The target is the bacterial peptide methionine sulfoxide reductase MsrB.

Target sequence: MEKINKTDAEWREQLSPEAYRVTRQHGTERPFTNDNFPKADGTFLCVACGQPLFESDTKFESGSGWPSFYAPLAEEAVGETVDRSHGMTRTEVHCNRCAAHLGHVFPDGPKPTGLRYCINGAALTFEPEQG

Starting binder: QLLDILEEIWDIIEKYARKRGLKDPEIFRKFRKGMRKGAKEFGRLWIISIVENFASYLENEDLIERFLEEAEKVLNR

Backbone model:
Amino acid sequence: MEKINKTDAEWREQLSPEAYRVTRQHGTERPFTNDNFPKADGTFLCVACGQPLFESDTKFESGSGWPSFYAPLAEEAVGETVDRSHGMTRTEVHCNRCAAHLGHVFPDGPKPTGLRYCINGAALTFEPEQG
Amino acid sequence: QLLDILEEIWDIIEKYARKRGLKDPEIFRKFRKGMRKGAKEFGRLWIISIVENFASYLENEDLIERFLEEAEKVLNR
């Protein structure tokens, strides 16, 4: 996989303030704010570098207020880091190409994986399937 | 039992969301509805995960600490 490296100044210029805060500063967006993507077949891309991360077929309604997926598009699309912030232990998920913070993965999801990728909507763009 | 825990957790979430500045009644209605669906479908582990993710949204360390203390008392019963 070809990695993308940019300076903080370059990312700040490219990204909206919220996307920068989420992807580069590990922010968590307000729930029920950025899960308004079209209900159509398509691919969710990293807002920072454009890498495909999730397919619409893996998206499900979790009730959480954050976009939820039960699997990434491919194993190598995302990376994981143990997150022990604030006295919690979680698994952080990031774009494997540009290291953009995406959210966390939890073992409380549906079949077939049992996983729930809880992703900040501000870290994603949506590319509808070409007809 | 799970519904009782959920209602107590919801009360705590609403309290701290208001302290964070979230006042939109539509968001509170969606959140309450979503929590009932998620807890029923995915169980206690999901409730714990929501508590942890919501804590991150609070951003203020003092608010996070107080929120987690209250929520953990309910979750550990």

Every structure and every change in binding described here comes from computation, not measurement.

The first mutant is K30I, in the binder's second helix, where Lys30 rests against the target's Phe32. The binder with K30I is predicted to underperform the starting design, so lysine stays. Isoleucine still meets Phe32, and the contacts offer no clear reason for the loss. A more hydrophobic side chain is not automatically a better partner for an aromatic ring.

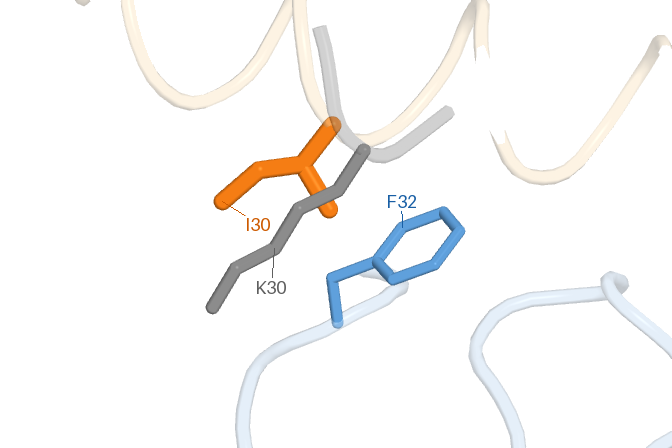
K30I beside the target's Phe32, with the old side chain in gray, the new one in orange and the target in blue. In every panel, a dashed line is a polar contact in that particular model; the text goes by what most predictions agree on, which may be fewer bonds.

Farther along that helix, G38L replaces a glycine that just grazes the target's Ser62. Against the starting design, G38L likely loses on predicted binding and is dropped. The leucine cannot be placed reliably, so any explanation is tentative, but there may be too little room for it.

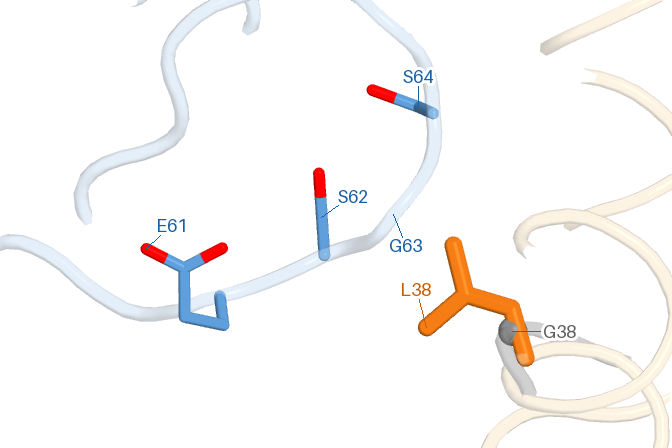
G38L with the target's Glu61, Ser62, Gly63 and Ser64.

G34Y/L45I changes two lightly engaged binder residues: Gly34 in helix 2 brushes the target's Ser62 and Gly63, and Leu45 in helix 3 brushes its Asp108. The predicted effect is a probable impairment, and neither mutation is kept. The positions of both new side chains are uncertain. Crowding by the tyrosine is plausible, though its effect cannot be separated from the isoleucine's.

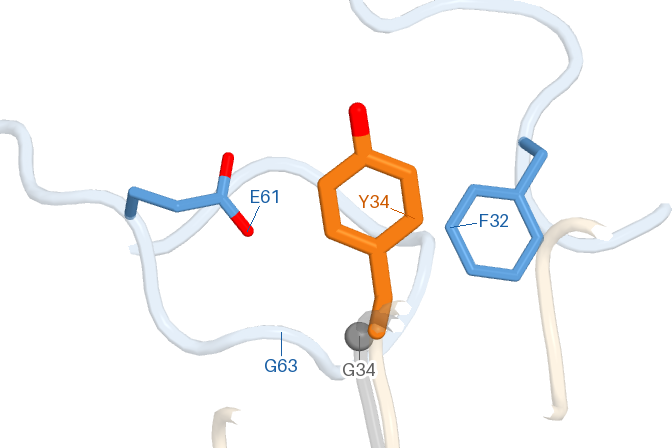
G34Y with the target's Phe32, Glu61 and Gly63.

F31I/Y57S removes two aromatic rings from the binder. Phe31 in helix 2 lies against the target's Pro31 and Phe32, while Tyr57 in helix 3 covers its Glu29, Arg30 and Pro31. In this mutant, predicted recognition of the target about equals that of the starting design, which stays. Ile31 holds on to Phe32, Ser57 meets the target's Thr28, and the binder's Phe54 picks up Pro31. The tie could hide opposing effects of the two mutations.

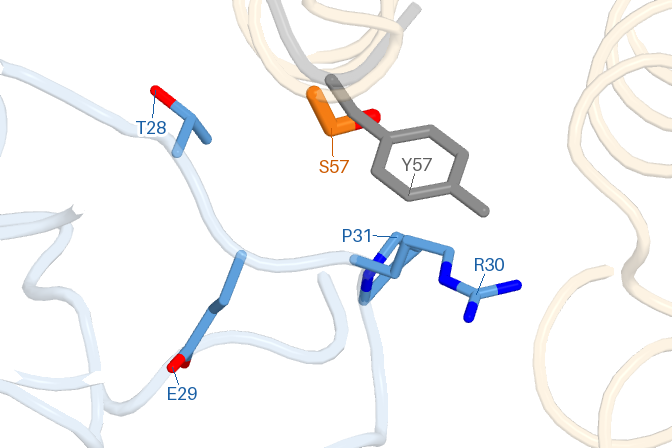
Y57S with the target's Thr28, Glu29, Arg30 and Pro31.

In N53E/E72R, the binder's Asn53 in helix 3 starts out against the target's Trp66, while Glu72 in helix 4 has no lasting contact. The binder with N53E/E72R is predicted to outbind the starting design and becomes the best design so far. Glu53 keeps Trp66 and adds contact with the target's Cys118, a salt bridge to its Arg90 and a hydrogen bond to its His104. Arg72 hydrogen-bonds to the target's backbone at His86. Both new side chains find complementary polar partners, so either or both could explain the gain.

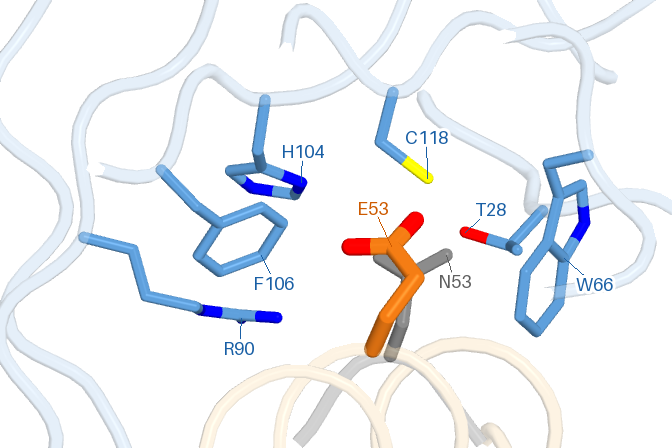
N53E among the target's Thr28, Trp66, Arg90, His104, Phe106 and Cys118.

Y57D puts a short, acidic side chain in place of the binder tyrosine that covers the target's Glu29, Arg30 and Pro31. Against the best design so far, Y57D likely loses heavily on predicted binding and is discarded. Aspartate hardly reaches that loop, and the binder's Leu22 and Ile27 lose touch with Arg30 too. Since serine was tolerated here alongside F31I, the missing ring may be only part of the cost: a negative charge near Glu29 could add to it.

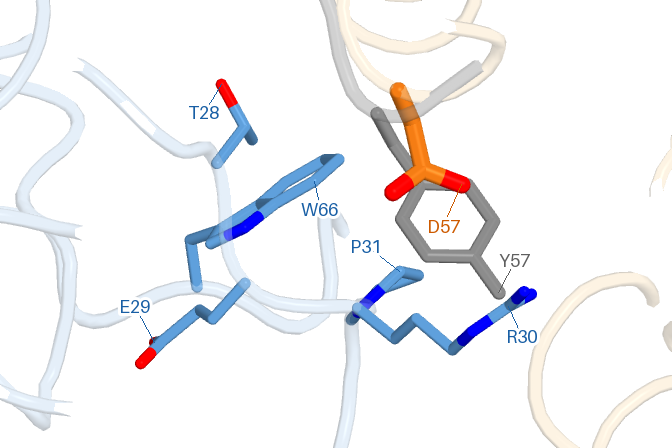
Y57D with the target's Thr28, Glu29, Arg30, Pro31 and Trp66.

L45R places a positive charge in helix 3, where the binder's Leu45 now leans on the target's Asp108. The prediction is a probable wash, so leucine stays. Arginine touches the target's Pro107 and Asp108 and hydrogen-bonds to the Pro107 backbone, but forms no salt bridge. The new bond may only repay the cost of drawing a flexible, charged group out of water.

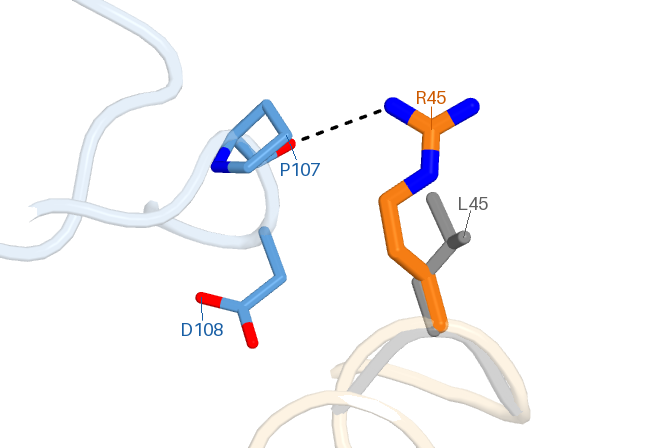
L45R beside the target's Pro107 and Asp108.

F31I now comes alone, replacing the binder ring that sits on the target's Pro31 and Phe32. In the F31I mutant, predicted recognition improves over the best design so far, and the mutation is carried forward. Isoleucine reaches the same two residues, so a compact, branched side chain may simply fit them better. This hints that Y57S cancelled a benefit earlier, although the binder has changed since then.

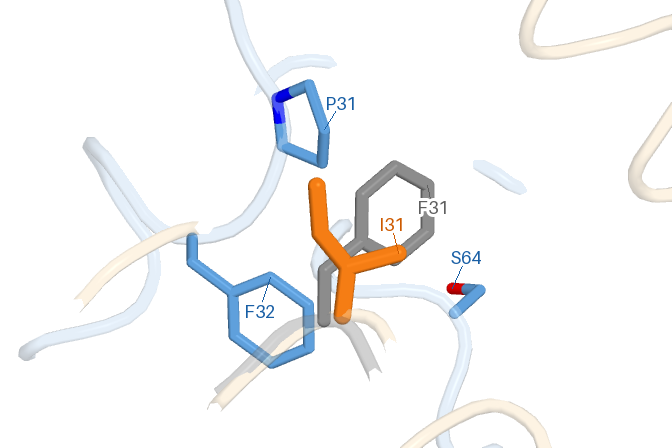
F31I with the target's Pro31, Phe32 and Ser64.

G34Q/E52V alters the binder's Gly34, which skims the target's Phe32 and Gly63, and its Glu52 in helix 3, which lies against the target's Met88 and Arg90 and hydrogen-bonds to Arg90 through its own backbone. The binder with G34Q/E52V is predicted to underperform the best design so far by a wide margin and is set aside. Gln34 touches Phe32, Val52 meets the target's Met88, Arg90 and Phe106, and the binder's Ile31 slips off the target's Pro31. Added bulk at 34 could be responsible, as could losing the hydrogen bond and negative charge beside Arg90.

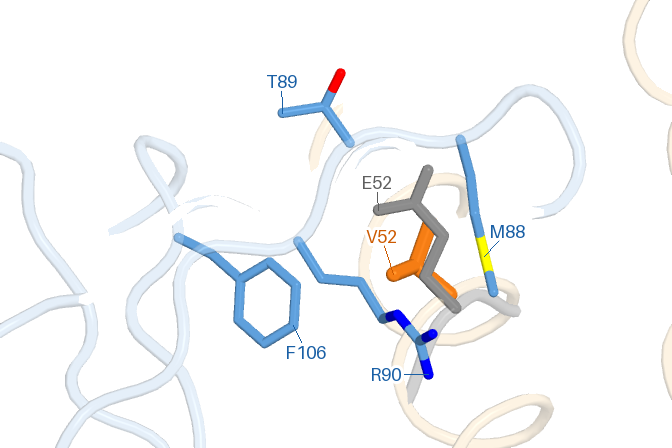
E52V with the target's Met88, Thr89, Arg90 and Phe106.

E65N removes a charge from helix 4, where the binder's Glu65 makes glancing contact with the target's His86. Against the best design so far, E65N likely ties on predicted binding and is not adopted. Asparagine is just as loosely engaged, suggesting that little depends on this charge.

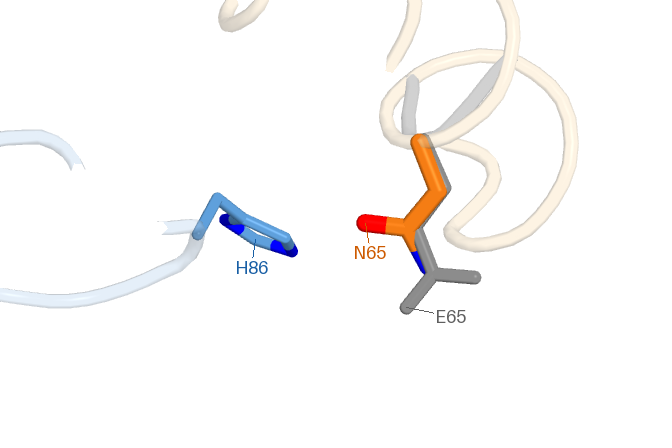
E65N near the target's His86.

L22N/I64V changes the binder's Leu22, a loop residue grazing the target's Arg30, and its Ile64, which rests on the target's His86 from helix 4. The computed verdict is a probable impairment, so both original residues stay. Asn22 gains a hydrogen bond to Arg30 and Val64 still touches His86, but the binder's Arg72 loses its bond to the His86 backbone, and some packing on the target's Pro31 and Arg90 disappears. Those losses may outweigh the new bond, though neither mutation can be singled out.

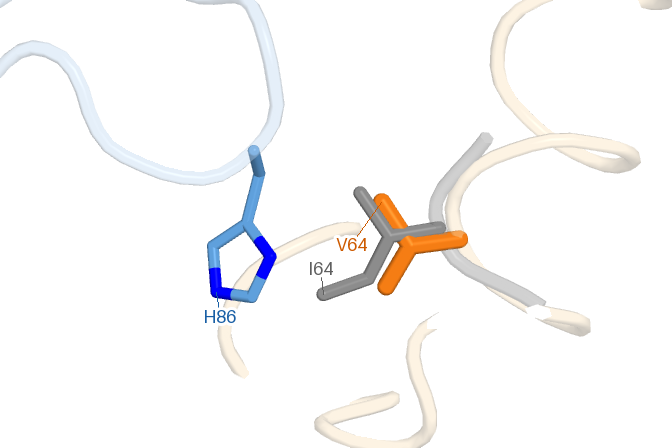
I64V beside the target's His86.

I50Q swaps a hydrophobic side chain for an amide in helix 3, where the binder's Ile50 sits against the target's Ser64. In the I50Q mutant, predicted recognition is greatly improved, making it the best design so far. Glutamine keeps the contact and adds a hydrogen bond to the Ser64 backbone, while the binder's Leu22 settles back on the target's Arg30. The amide probably satisfies a polar backbone group that isoleucine could only cover.

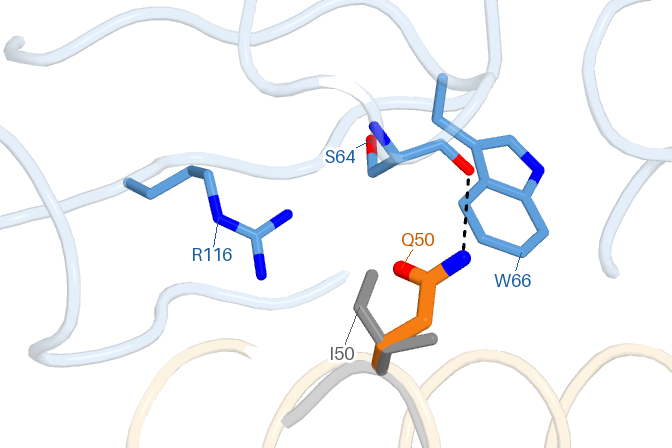
I50Q with the target's Ser64, Trp66 and Arg116.

In S49N/E69R, the binder's Ser49 in helix 3 starts out touching the target's Phe106 and hydrogen-bonding to its Asp108, while Glu69 in helix 4 has no stable partner on the target. The binder with S49N/E69R is expected to match the best design so far, and neither mutation is kept. Asn49 reproduces serine's contacts and Arg69 stays unengaged, which may be why little changes.

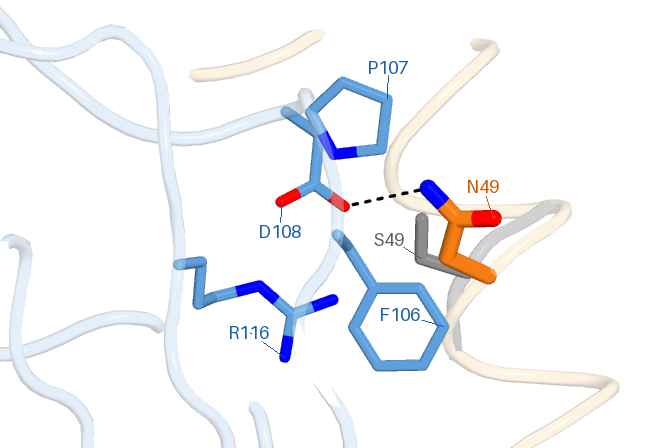
S49N with the target's Phe106, Pro107, Asp108 and Arg116.

S56D adds a charge to helix 3, where the binder's Ser56 touches the target's Thr28 and hydrogen-bonds to its Arg90. Against the best design so far, S56D likely ties on predicted binding, so serine remains. Aspartate keeps Thr28, and both it and the binder's Glu53 form salt bridges with Arg90. However, some packing on the target's Glu29 and Arg30 is lost, and another acid may add little around an arginine that already has acidic neighbors.

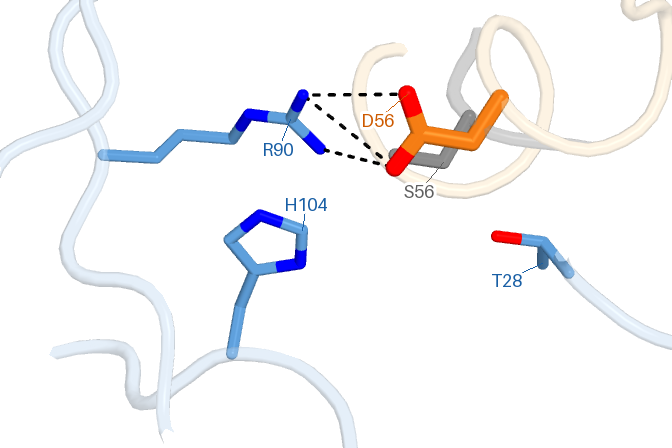
S56D with the target's Thr28, Arg90 and His104.

S49N on its own replaces the binder serine that contacts the target's Phe106 and Asp108. The modelled result is a probable wash, and Ser49 stays. Asparagine again lies against Phe106 and hydrogen-bonds to Asp108, suggesting that either small polar side chain can do this job.

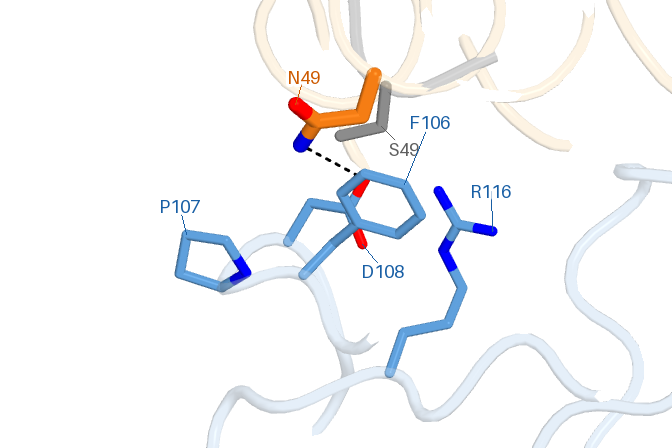
S49N beside the target's Phe106, Pro107, Asp108 and Arg116.

W46N shrinks the binder's Trp46 in helix 3, which hydrogen-bonds to the target's Ser62 backbone and spreads across its Gly63, Ser64 and Asp108. In the W46N mutant, predicted recognition is far poorer than in the best design so far, so tryptophan is retained. Asparagine hydrogen-bonds to Asp108 but gives up Ser62 through Ser64, and other binder residues lose the target's Pro31 and Phe60. The broad indole ring seems to bridge two target loops in a way a small amide cannot.

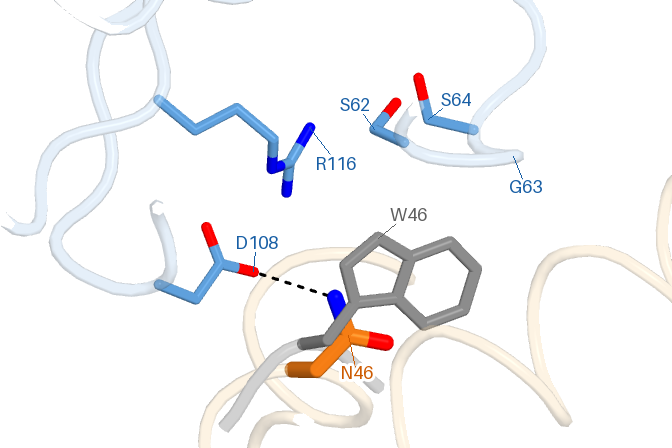
W46N with the target's Ser62, Gly63, Ser64, Asp108 and Arg116.

S49I puts a branched hydrocarbon where the binder's Ser49 touches the target's Phe106 and hydrogen-bonds to its Asp108. The binder with S49I is predicted to underperform the best design so far and is dropped. Isoleucine touches both residues and the neighboring Pro107, but its side chain cannot donate a hydrogen bond. Since serine and asparagine both can, leaving Asp108 without that partner is a likely cause.

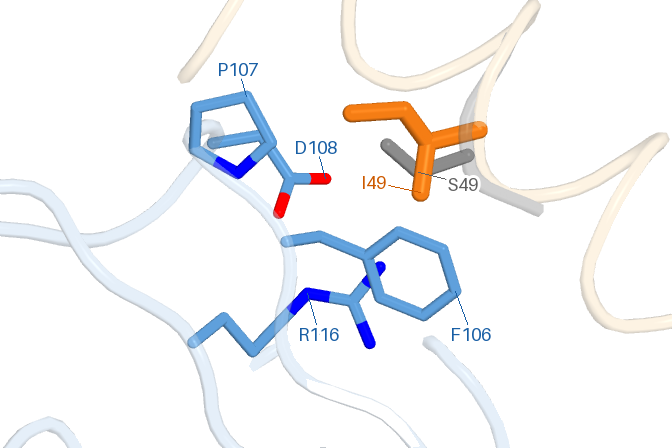
S49I with the target's Phe106, Pro107, Asp108 and Arg116.

The best design overall carries F31I/I50Q/N53E/E72R. It is predicted to bind far better than the starting design, and its interface is modelled with confidence.

Final binder: QLLDILEEIWDIIEKYARKRGLKDPEIFRKIRKGMRKGAKEFGRLWIISQVEEFASYLENEDLIERFLEEARKVLNR

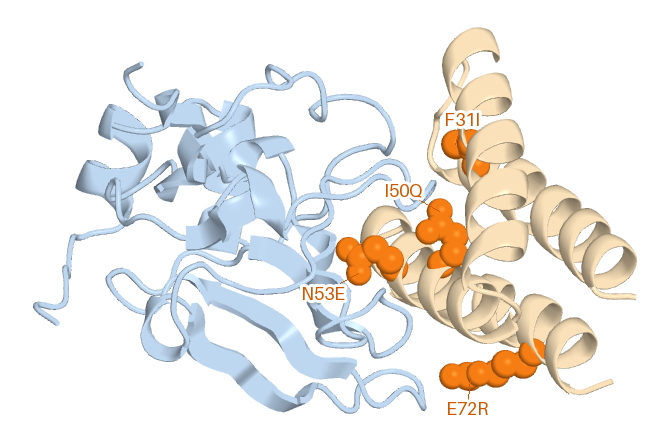
The final complex, with the target in pale blue, the binder in pale orange and the side chains that differ from the start as orange spheres.

MsrB offers this binder a surface made mostly of loops, and the predictions favor side chains that combine close packing with hydrogen bonds to them. Binder helix 3 carries much of the interface: a large ring at Trp46 and an amide at Gln50 engage the target's backbone at Ser62 and Ser64, and a small hydrogen-bond donor at 49 serves its Asp108. The binder's Glu53 and Arg72 are favored as a pair, reaching the target's His104 and its backbone at His86 and Gly87. The salt bridge from Glu53 to the target's Arg90 is absent from the final model, where the binder's Glu52 and Ser56 contact that arginine.

Along the target's Glu29 to Phe32 stretch, the predictions favor isoleucine at binder position 31, with Lys30 and Tyr57 retained. They argue against asparagine at 46, aspartate at 57, isoleucine at 30 or 49, and leucine in place of the binder's Gly38. Its Gly34 may also be best left small, though it only ever changed alongside another residue. Extra charged contacts at 45 or 56 bring no predicted gain, so a new bond is worth judging by what it replaces and what shifts around it.